# Mutating a nanobody against an Eggerthellaceae transcriptional repressor

The surface covered by the starting nanobody lay along one helix of its target, a transcriptional repressor from Eggerthellaceae. The helix offered a cluster of arginines at one end and, at the other, a valine that formed a hydrophobic patch with a nearby phenylalanine and leucine.

Target sequence: MERRRTYDTRQKRLVRSVLVQAPDRYFSVDEAHFSLMEAGESVGRTTVYRALEALADDGFAVKVFGPAGGESRYRLAPQASRASGQLLCLVCGRALPLDCGMLDDFAQHVQSHHGFEIDTSRTVLYGRCSDCRSRQPDSSVER

Starting nanobody (VHH): EVQLVESGGGLVQAGGSLRLSCVASGITIDNDILAWYRQPPGNERDWVATIDDDITIAADSVKGRFTVSRDNAKNTLYLQMNSLEPEDTATYYCWDYNGDIWGQGTLVTVSS

Folding the sequences together gives this model.
């Protein structure tokens, strides 16, 4: 019991420390793995993946799913008082925090008028970032 | 009231050393994740080092020169800074995960 718990706790703590490095940054598995290797830790990529998934399941991390076939990204979960939604670009996969109060206002409206409680900390809005909109004209024109 | 208070900053010559302290009150740090960040003048805040239980990690730019540690009996986080360089000039902040709070910062100026 102690050996298994200690092993899992140490590697999970190492991966946690990566997220703390940049609390507002979303990390891919490869980026988190690279960060640990740069710090001199010999941790396999699969172990990092499993730790990030476990941290997301535990609520320590927020996971943002990539667009069709894209990789997931993880960041340090905000405390409840700092909870905000996320924006995900379907073209480049870049994730951005939604740090204005408009999501909270919308959630209040939904609760008041529809009796539904939106979990804003797990809310993801999918679209295209400004860089991708600038570089790629509307592809729907082909039809 | 939960508070973090940094101290130990000042003016130091290149190659010198400083030890920063971060005293926590209103919370206990012995099951916490703690970190040091720094904000150089006119720039964004950069991560410096993290301590999580017995595990420490430091940014490449300070590895081997800076050591993070804590004293749970004194409820205090430390940053030992050796071989200081002018690029280390910044306001240094401690951060506490459990309380999600920042200290007010302590200024470190490294002269060439």
């Amino acid at each position: 019991m102690e050996r298994r718990r200690t092993y899992d706790t140490r590697q999970k703590r190492l991966v946690r420390s990566v997220l703390v490095q940049a609390p507002d940054r979303y990390f891919s598995v490869d980026e988190a793995h690279f960060s640990l290797m740069e710090a001199g830790e010999s941790v396999g990529r699969t172990t990092v993946y499993r730790a990030l998934e476990a941290l997301a399941d535990d609520g320590f991390a927020v996971k943002v799913f990539g667009p069709a076939g894209g990789e997931s990204r993880y960041r340090l979960a905000p405390q409840a008082s700092r909870a905000s939604g996320q924006l995900l670009c379907l073209v480049c996969g870049r994730a951005l925090p939604l740090d204005c109060g408009m999501l909270d206002d919308f959630a209040q409206h939904v609760q008041s008028h529809h009796g539904f409680e939106i979990d804003t900390s797990r809310t993801v809005l999918y679209g295209r970032c400004s860089d991708c909109r600038s570089r790629q004209p509307d592809s729907s024109v082909e039809r | 009231e939960v508070q973090l208070v940094e101290s130990g900053g000042g003016l130091v010559q290149a190659g010198g050393s400083l030890r920063l302290s971060c005293v926590a009150s209103g919370i206990t740090i012995d099951n916490d994740i703690l970190a040091w960040y720094r904000q150089p003048p006119g720039n964004e805040r950069d991560w410096v080092a993290t301590i999580d239980d017995d595990i420490t990690i430091a940014a490449d730019s300070v590895k081997g020169r800076f050591t993070v540690s804590r004293d749970n009996a004194k409820n205090t986080l430390y940053l030992q800074m050796n071989s200081l360089e002018p690029e280390d000039t910044a306001t240094y902040y401690c951060w506490d995960y459990n309380g999600d709070i920042w200290g007010q910062g302590t200024l470190v100026t490294v002269s060439s």

All structures and outcomes here were predictions, with no affinity measurements behind them. Each candidate was made from the baseline, the best design so far, and compared with it. Numbering runs sequentially along each chain, without an antibody scheme, and all mutations were in the binder.

## D54Y/W95L/D100V

Relative to the starting design, D54Y/W95L/D100V made a far poorer predicted binder. In the binder's CDR2, Asp54 had formed a salt bridge with target Arg10, while Trp95 and Asp100 in CDR3 had rested against target Val20 and Gln79, respectively. The candidate could not be placed reliably, so the cost of losing a charge pair or a large ring could only be inferred.

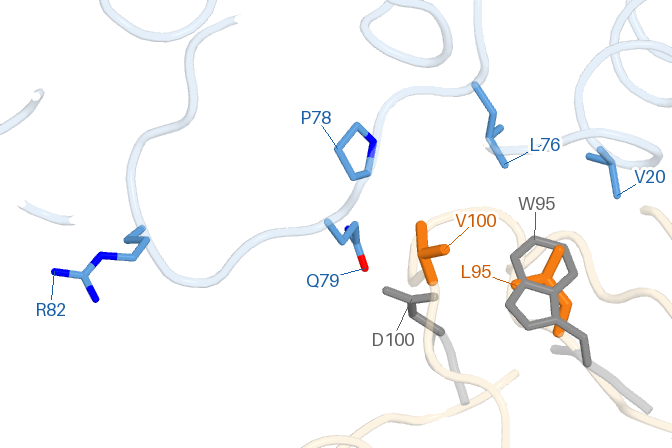
D100V and W95L near target Val20, Leu76 and Gln79, with old side chains in gray, new ones in orange and target residues in blue. The close-ups each come from a single predicted structure, whose polar contacts are dashed; some don't hold up in repeat predictions, and the text doesn't count them.

## I33E/A35S/I55S

The I33E/A35S/I55S candidate was predicted to lose much of its affinity. Binder Ile33 had sat against target Arg16, Val20 and Phe60, Ala35 had grazed target Val20, and Ile55 had covered target Arg10, Arg13 and Leu14. No dependable binding mode emerged, plausibly because three nonpolar side chains had become polar at once.

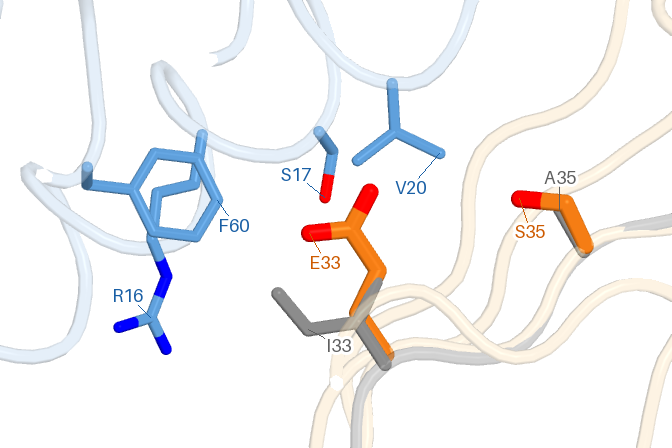
I33E and A35S, laid onto the earlier design's pose, with target Arg16, Ser17, Val20 and Phe60.

## T50L/D100M

Once T50L/D100M was introduced, the modelled interaction strengthened. Binder Leu50 met target Ser17 and Val20 as threonine had, but with a larger, wholly nonpolar side chain. Met100 extended the old contact with target Gln79 to Ala77 and Pro78, and made a backbone hydrogen bond to Gln79.

The binder also shifted, taking its Ile33 off target Phe60 and its Asp60 away from the like charge of target Glu38. Better packing at either site may have helped. This candidate became the baseline.

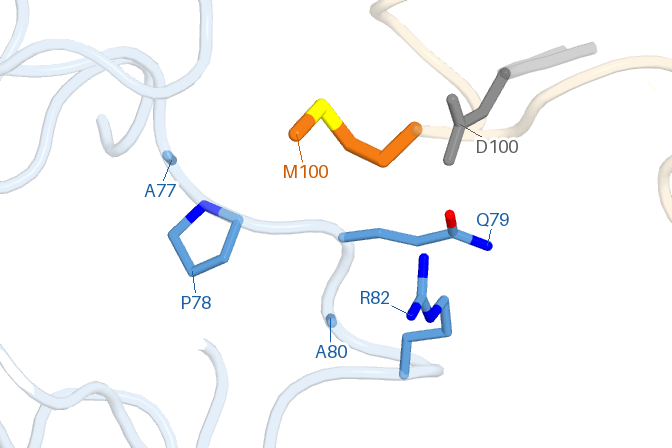
D100M beside target Ala77, Pro78 and Gln79.

## D52E/I55F/Y97W

For D52E/I55F/Y97W, predicted binding was down. Binder Glu52 kept the aspartate's salt bridge with target Arg16 and added others with Arg5 and Arg13, but approached the negative Asp8. Phe55 retained only target Arg13 of the isoleucine's partners. Trp97 still touched target Phe60, but lost the tyrosine's hydrogen bond to that backbone and its contact with Leu76.

As the binder moved, its Asp54 lost salt bridges with target Arg10 and Arg13, and its Ile33 left target Val20. The larger side chains apparently disturbed more than they added.

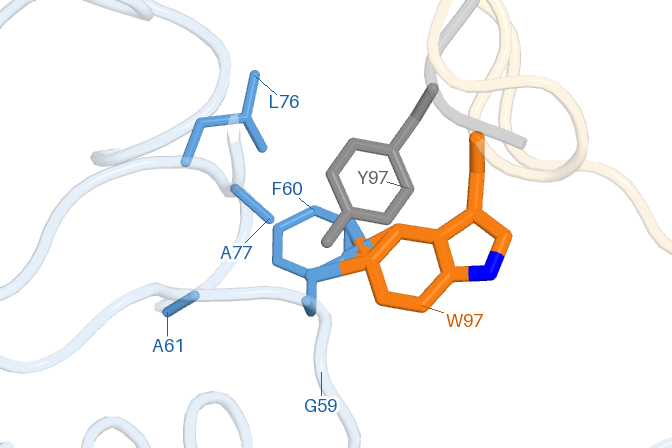
Y97W with target Phe60, Leu76 and their neighbours.

## I33D/Y97T

Compared with the baseline, I33D/Y97T was computed to bind far worse, and no reliable complex was obtained. Binder Ile33 had contacted target Arg16 and Val20, while Tyr97 had spanned target Phe60 and Leu76. A carboxylate is costly to bury beside a hydrophobic patch, which may have mattered, although its effect could not be separated from that of the threonine.

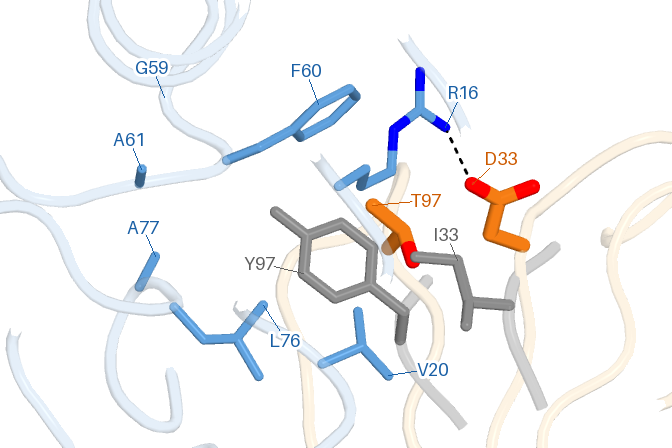
Y97T and I33D among target Arg16, Val20, Phe60 and Leu76.

## L50I/W95V

L50I/W95V turned the baseline into a much poorer predicted binder. Binder Leu50 had lain against target Ser17 and Val20, and Trp95 against target Val20 and Leu76. Both replacements stayed hydrophobic but branched close to the backbone, so shape may have been the problem. The candidate's position was too uncertain to show new contacts.

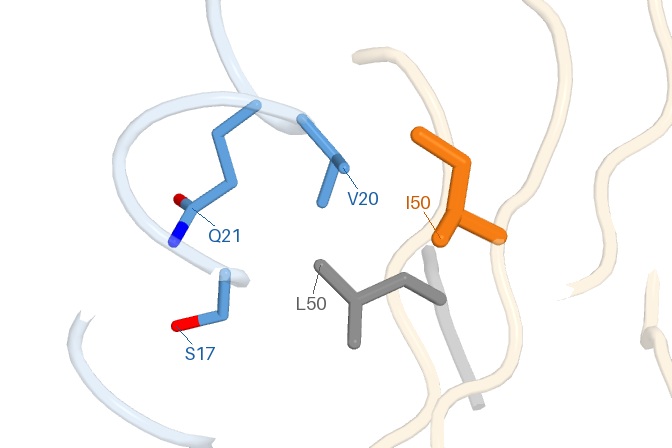
L50I next to target Ser17, Val20 and Gln21.

## D54Y/Y97L

The D54Y/Y97L candidate was expected to suffer a large loss of affinity. Tyrosine could not reproduce the salt bridges from binder Asp54 to target Arg10 and Arg13, and a leucine side chain could not replace Tyr97's hydrogen bond to the backbone of target Phe60. Either loss might have contributed, but there was no trustworthy structure to inspect.

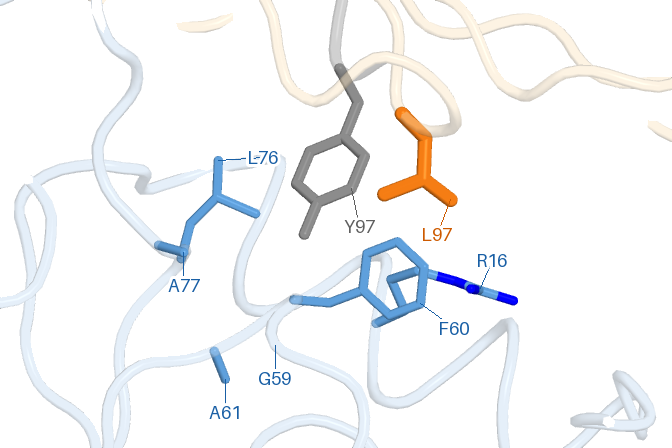
Y97L near target Arg16, Phe60 and Leu76.

## I33N/D53Q/Y97N

With I33N/D53Q/Y97N in place, the predicted interaction grew stronger. Binder Asn33 kept the contact with target Arg16 but not Val20, and Gln53 stayed against target Arg13 without the former salt bridge. Asn97 still met target Phe60, giving up the backbone hydrogen bond and Leu76. Binder Trp95 also left target Val20.

These changes were all losses and did not explain the gain. The three mutations were carried forward as the new baseline.

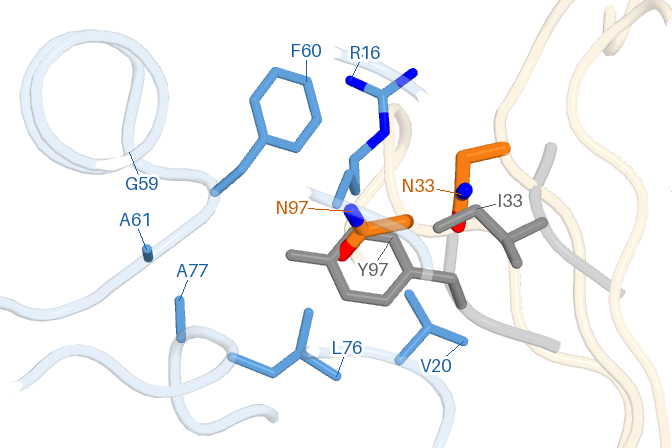
Y97N and I33N with target Arg16, Val20, Phe60 and Leu76.

## T28E/W95L

The prediction for T28E/W95L was that binding went up. In CDR1, Thr28 had lacked a steady partner, whereas Glu28 reached Arg3 in the target's basic N-terminal stretch, a plausible setting for an acid. Leu95 touched target Gln79 as the tryptophan had.

Elsewhere, binder Asn33 gained a hydrogen bond to target Ser17, and binder Ile57 and Asn97 met target Gln21 and Val20, respectively. Framework Tyr37 lost its hydrogen bond to the backbone of target Val20. Neither mutation could be credited alone, and both entered the baseline.

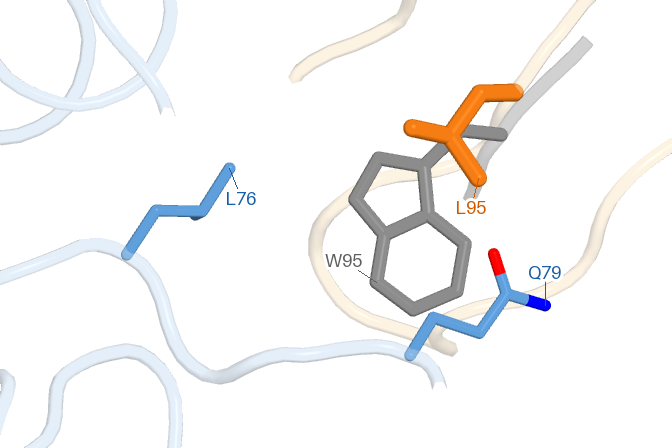
W95L beside target Leu76 and Gln79.

## I57G/M100D

Against the new baseline, I57G/M100D came out far worse in predicted binding. Glycine removed the binder side chain that had met target Gln21, and aspartate put a short, charged group where methionine had lain along target Ala77 and Gln79. Lost packing was a likely cause, though the candidate found no convincing placement.

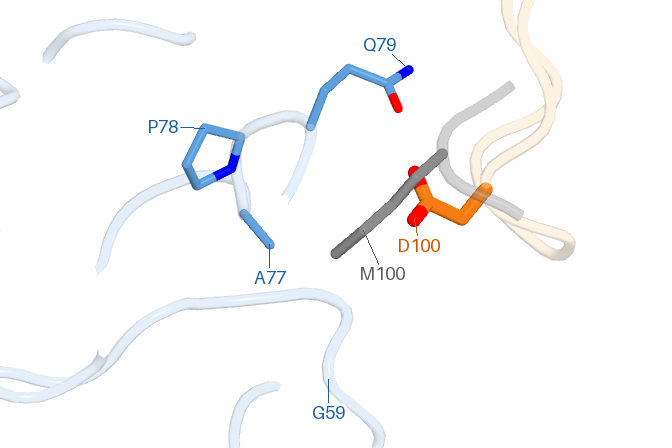
M100D near target Ala77, Pro78 and Gln79.

## D52E/D54N

Relative to the baseline, D52E/D54N made the nanobody a much weaker predicted binder. Its Asp52 had formed a backbone hydrogen bond to target Arg13 and a salt bridge with Arg16, while its Asp54 had paired with target Arg10 and Arg13. Two conservative changes left no dependable complex, suggesting that the arginine cluster was sensitive to side-chain length, charge or both.

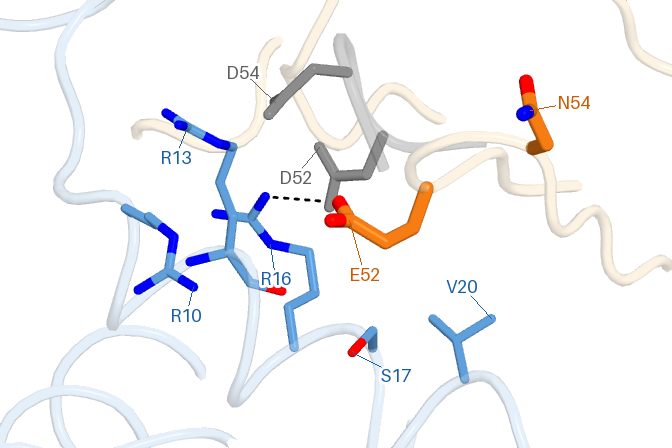
D52E and D54N with target Arg10, Arg13 and Arg16.

## L50H/N97S

The L50H/N97S candidate was predicted to lose affinity sharply. Binder His50 still contacted target Ser17 and Val20, but with a polar ring in place of leucine. Ser97 only brushed target Phe60, where asparagine had met both Val20 and Phe60.

The binder repositioned and regained its Tyr37 hydrogen bond, but lost those from its Asn33 and Asp52, along with the salt bridge to target Arg10. A poorer fit around target Val20 may thus have spread along the helix.

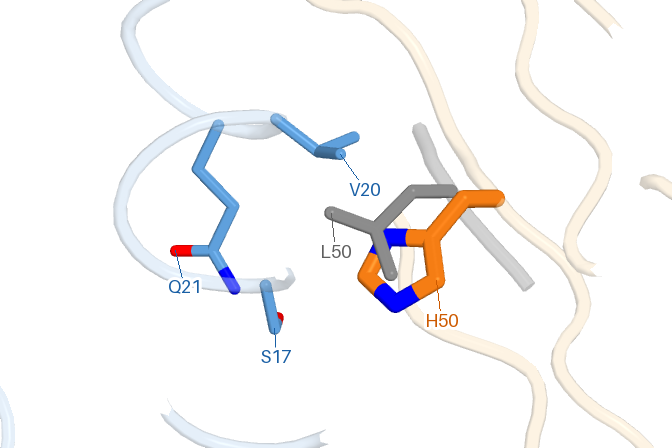
L50H facing target Ser17, Val20 and Gln21.

## E28Y/L95V

Once E28Y/L95V was introduced, the computed interaction strengthened. Binder Tyr28 lay against target Glu2 and Arg4 instead of Arg3, while Val95 gave up target Gln79 and had no steady partner. In CDR1, Asp30 gained packing and a salt bridge with target Arg4, and Asn31 a hydrogen bond to the backbone of target Arg5.

Closer engagement of the target's N-terminus plausibly outweighed the lost contact, although neither mutation was isolated. The pair passed into the baseline.

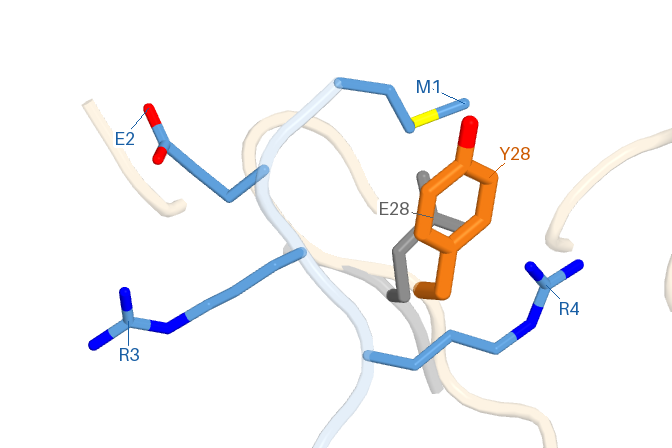
E28Y alongside target Met1, Glu2, Arg3 and Arg4.

## D52S/I101V

For D52S/I101V, predicted binding was steeply down, and the binder's position was unresolved. Serine removed the charge through which binder Asp52 had paired with target Arg16. Ile101 in CDR3 had only skimmed target Arg5, making the lost acid the likelier cause, though an unproven one.

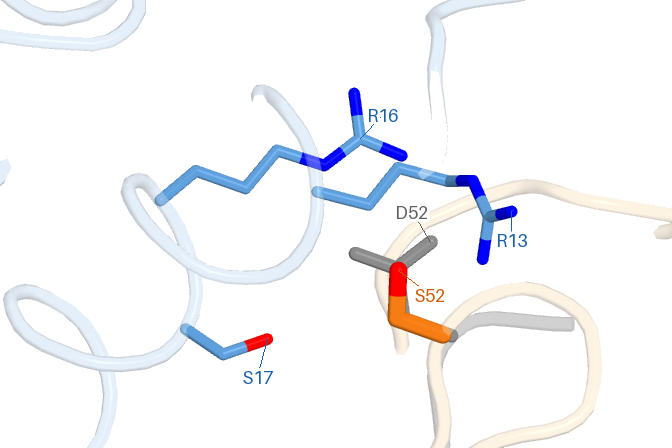
D52S, laid onto the earlier design's pose, with target Arg13, Arg16 and Ser17.

## L50A/I55V

Set against the baseline, L50A/I55V was modelled as a far worse binder. Its Ala50 scarcely reached target Val20 and no longer met Ser17. Its Val55 kept target Arg13 but lost Arg10 and Leu14.

Binder Asn31 and Asn33 also lost contacts with the helix, while framework Arg45 met target Pro23 and approached the like charge of Arg75. The smaller side chains probably left the helix face poorly covered.

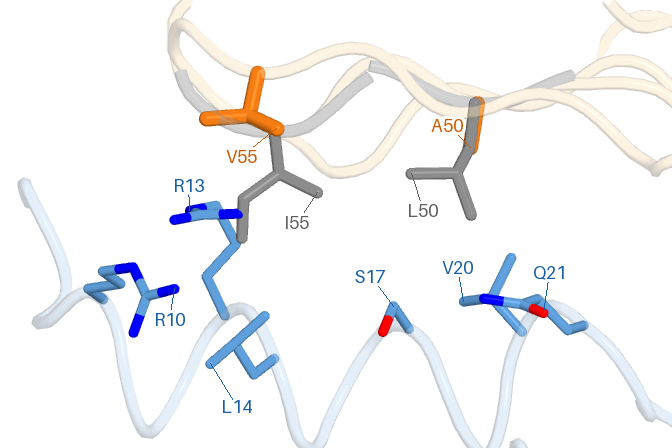
I55V and L50A along target Arg10, Arg13, Leu14, Ser17 and Val20.

## D54L/I55V

D54L/I55V made a far poorer predicted binder than the baseline. Binder Asp54 had paired with the charges of target Arg10 and Arg13, while Ile55 had lain against those arginines and target Leu14. Removing the acid and shortening its neighbour presumably undermined both kinds of contact, but no reliable structure was available to confirm it.

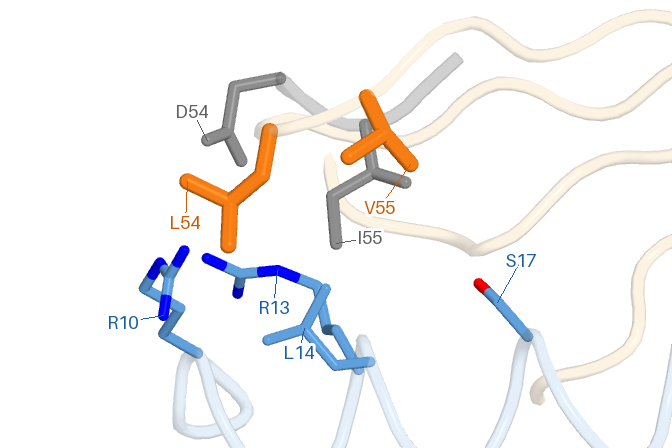
I55V and D54L near target Arg10, Arg13 and Leu14.

## D32N/D54G

The D32N/D54G candidate was expected to lose a great deal of affinity. Binder Asp32 had formed a salt bridge with target Arg5, and Asp54 with target Arg10 and Arg13. Neither replacement carried a charge, so two attachment points were probably weakened together. The new contacts could not be established, and the baseline stood.

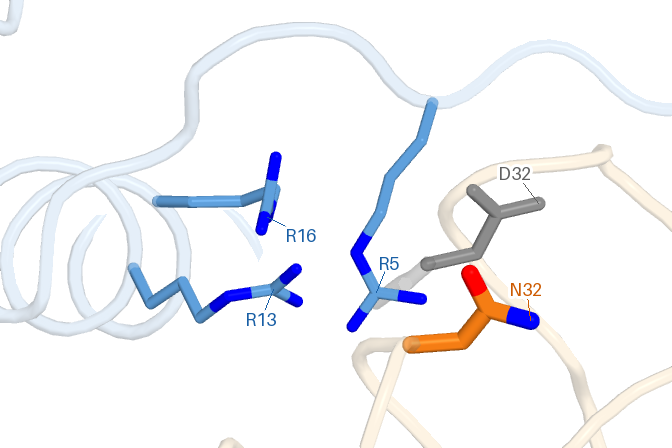
D32N with target Arg5, Arg13 and Arg16.

## The best design

The best design was the E28Y/L95V candidate, predicted to bind far better than the starting nanobody. Relative to the start, it carried T28Y/I33N/T50L/D53Q/W95V/Y97N/D100M.

Final sequence: EVQLVESGGGLVQAGGSLRLSCVASGIYIDNDNLAWYRQPPGNERDWVALIDQDITIAADSVKGRFTVSRDNAKNTLYLQMNSLEPEDTATYYCVDNNGMIWGQGTLVTVSS

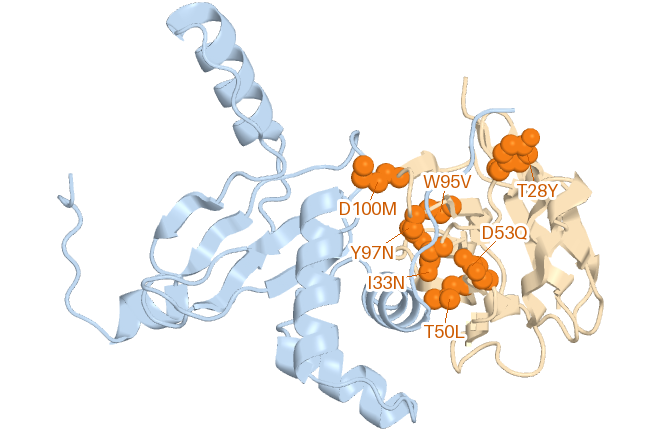
The whole final complex, with the target in pale blue, the binder in pale orange and side chains that differ from the start as orange spheres.

## What this target wanted from a binder

The predictions favored a CDR2 that combined short acids with well-fitted aliphatic side chains. Binder Asp52 and Asp54 engaged the target's Arg10, Arg13 and Arg16 cluster, Ile55 covered target Leu14 and the adjacent arginines, and Leu50 covered target Ser17 and Val20. Every candidate that replaced one of these four fared worse, although always alongside other mutations.

Around that core, the favored CDR1 met the target's N-terminus with aromatic Tyr28, acidic Asp30 and Asp32, and hydrogen-bonding Asn31. Neutral amides suited binder positions 33, 53 and 97, while nonpolar Ile57 and Met100 reached target Gln21 and Ala77. Binder position 95 did not need a large ring: leucine and valine each appeared in both a losing and a winning candidate.

The predictions argued against combinations that removed the charge at binder positions 32, 52 or 54, lengthened Asp52, reshaped Leu50 or Ile55, or put an acid at 33 or 100. Even on this arginine-rich surface, they favored negative charge at particular salt-bridging positions, with uncharged side chains over target Val20 and Phe60.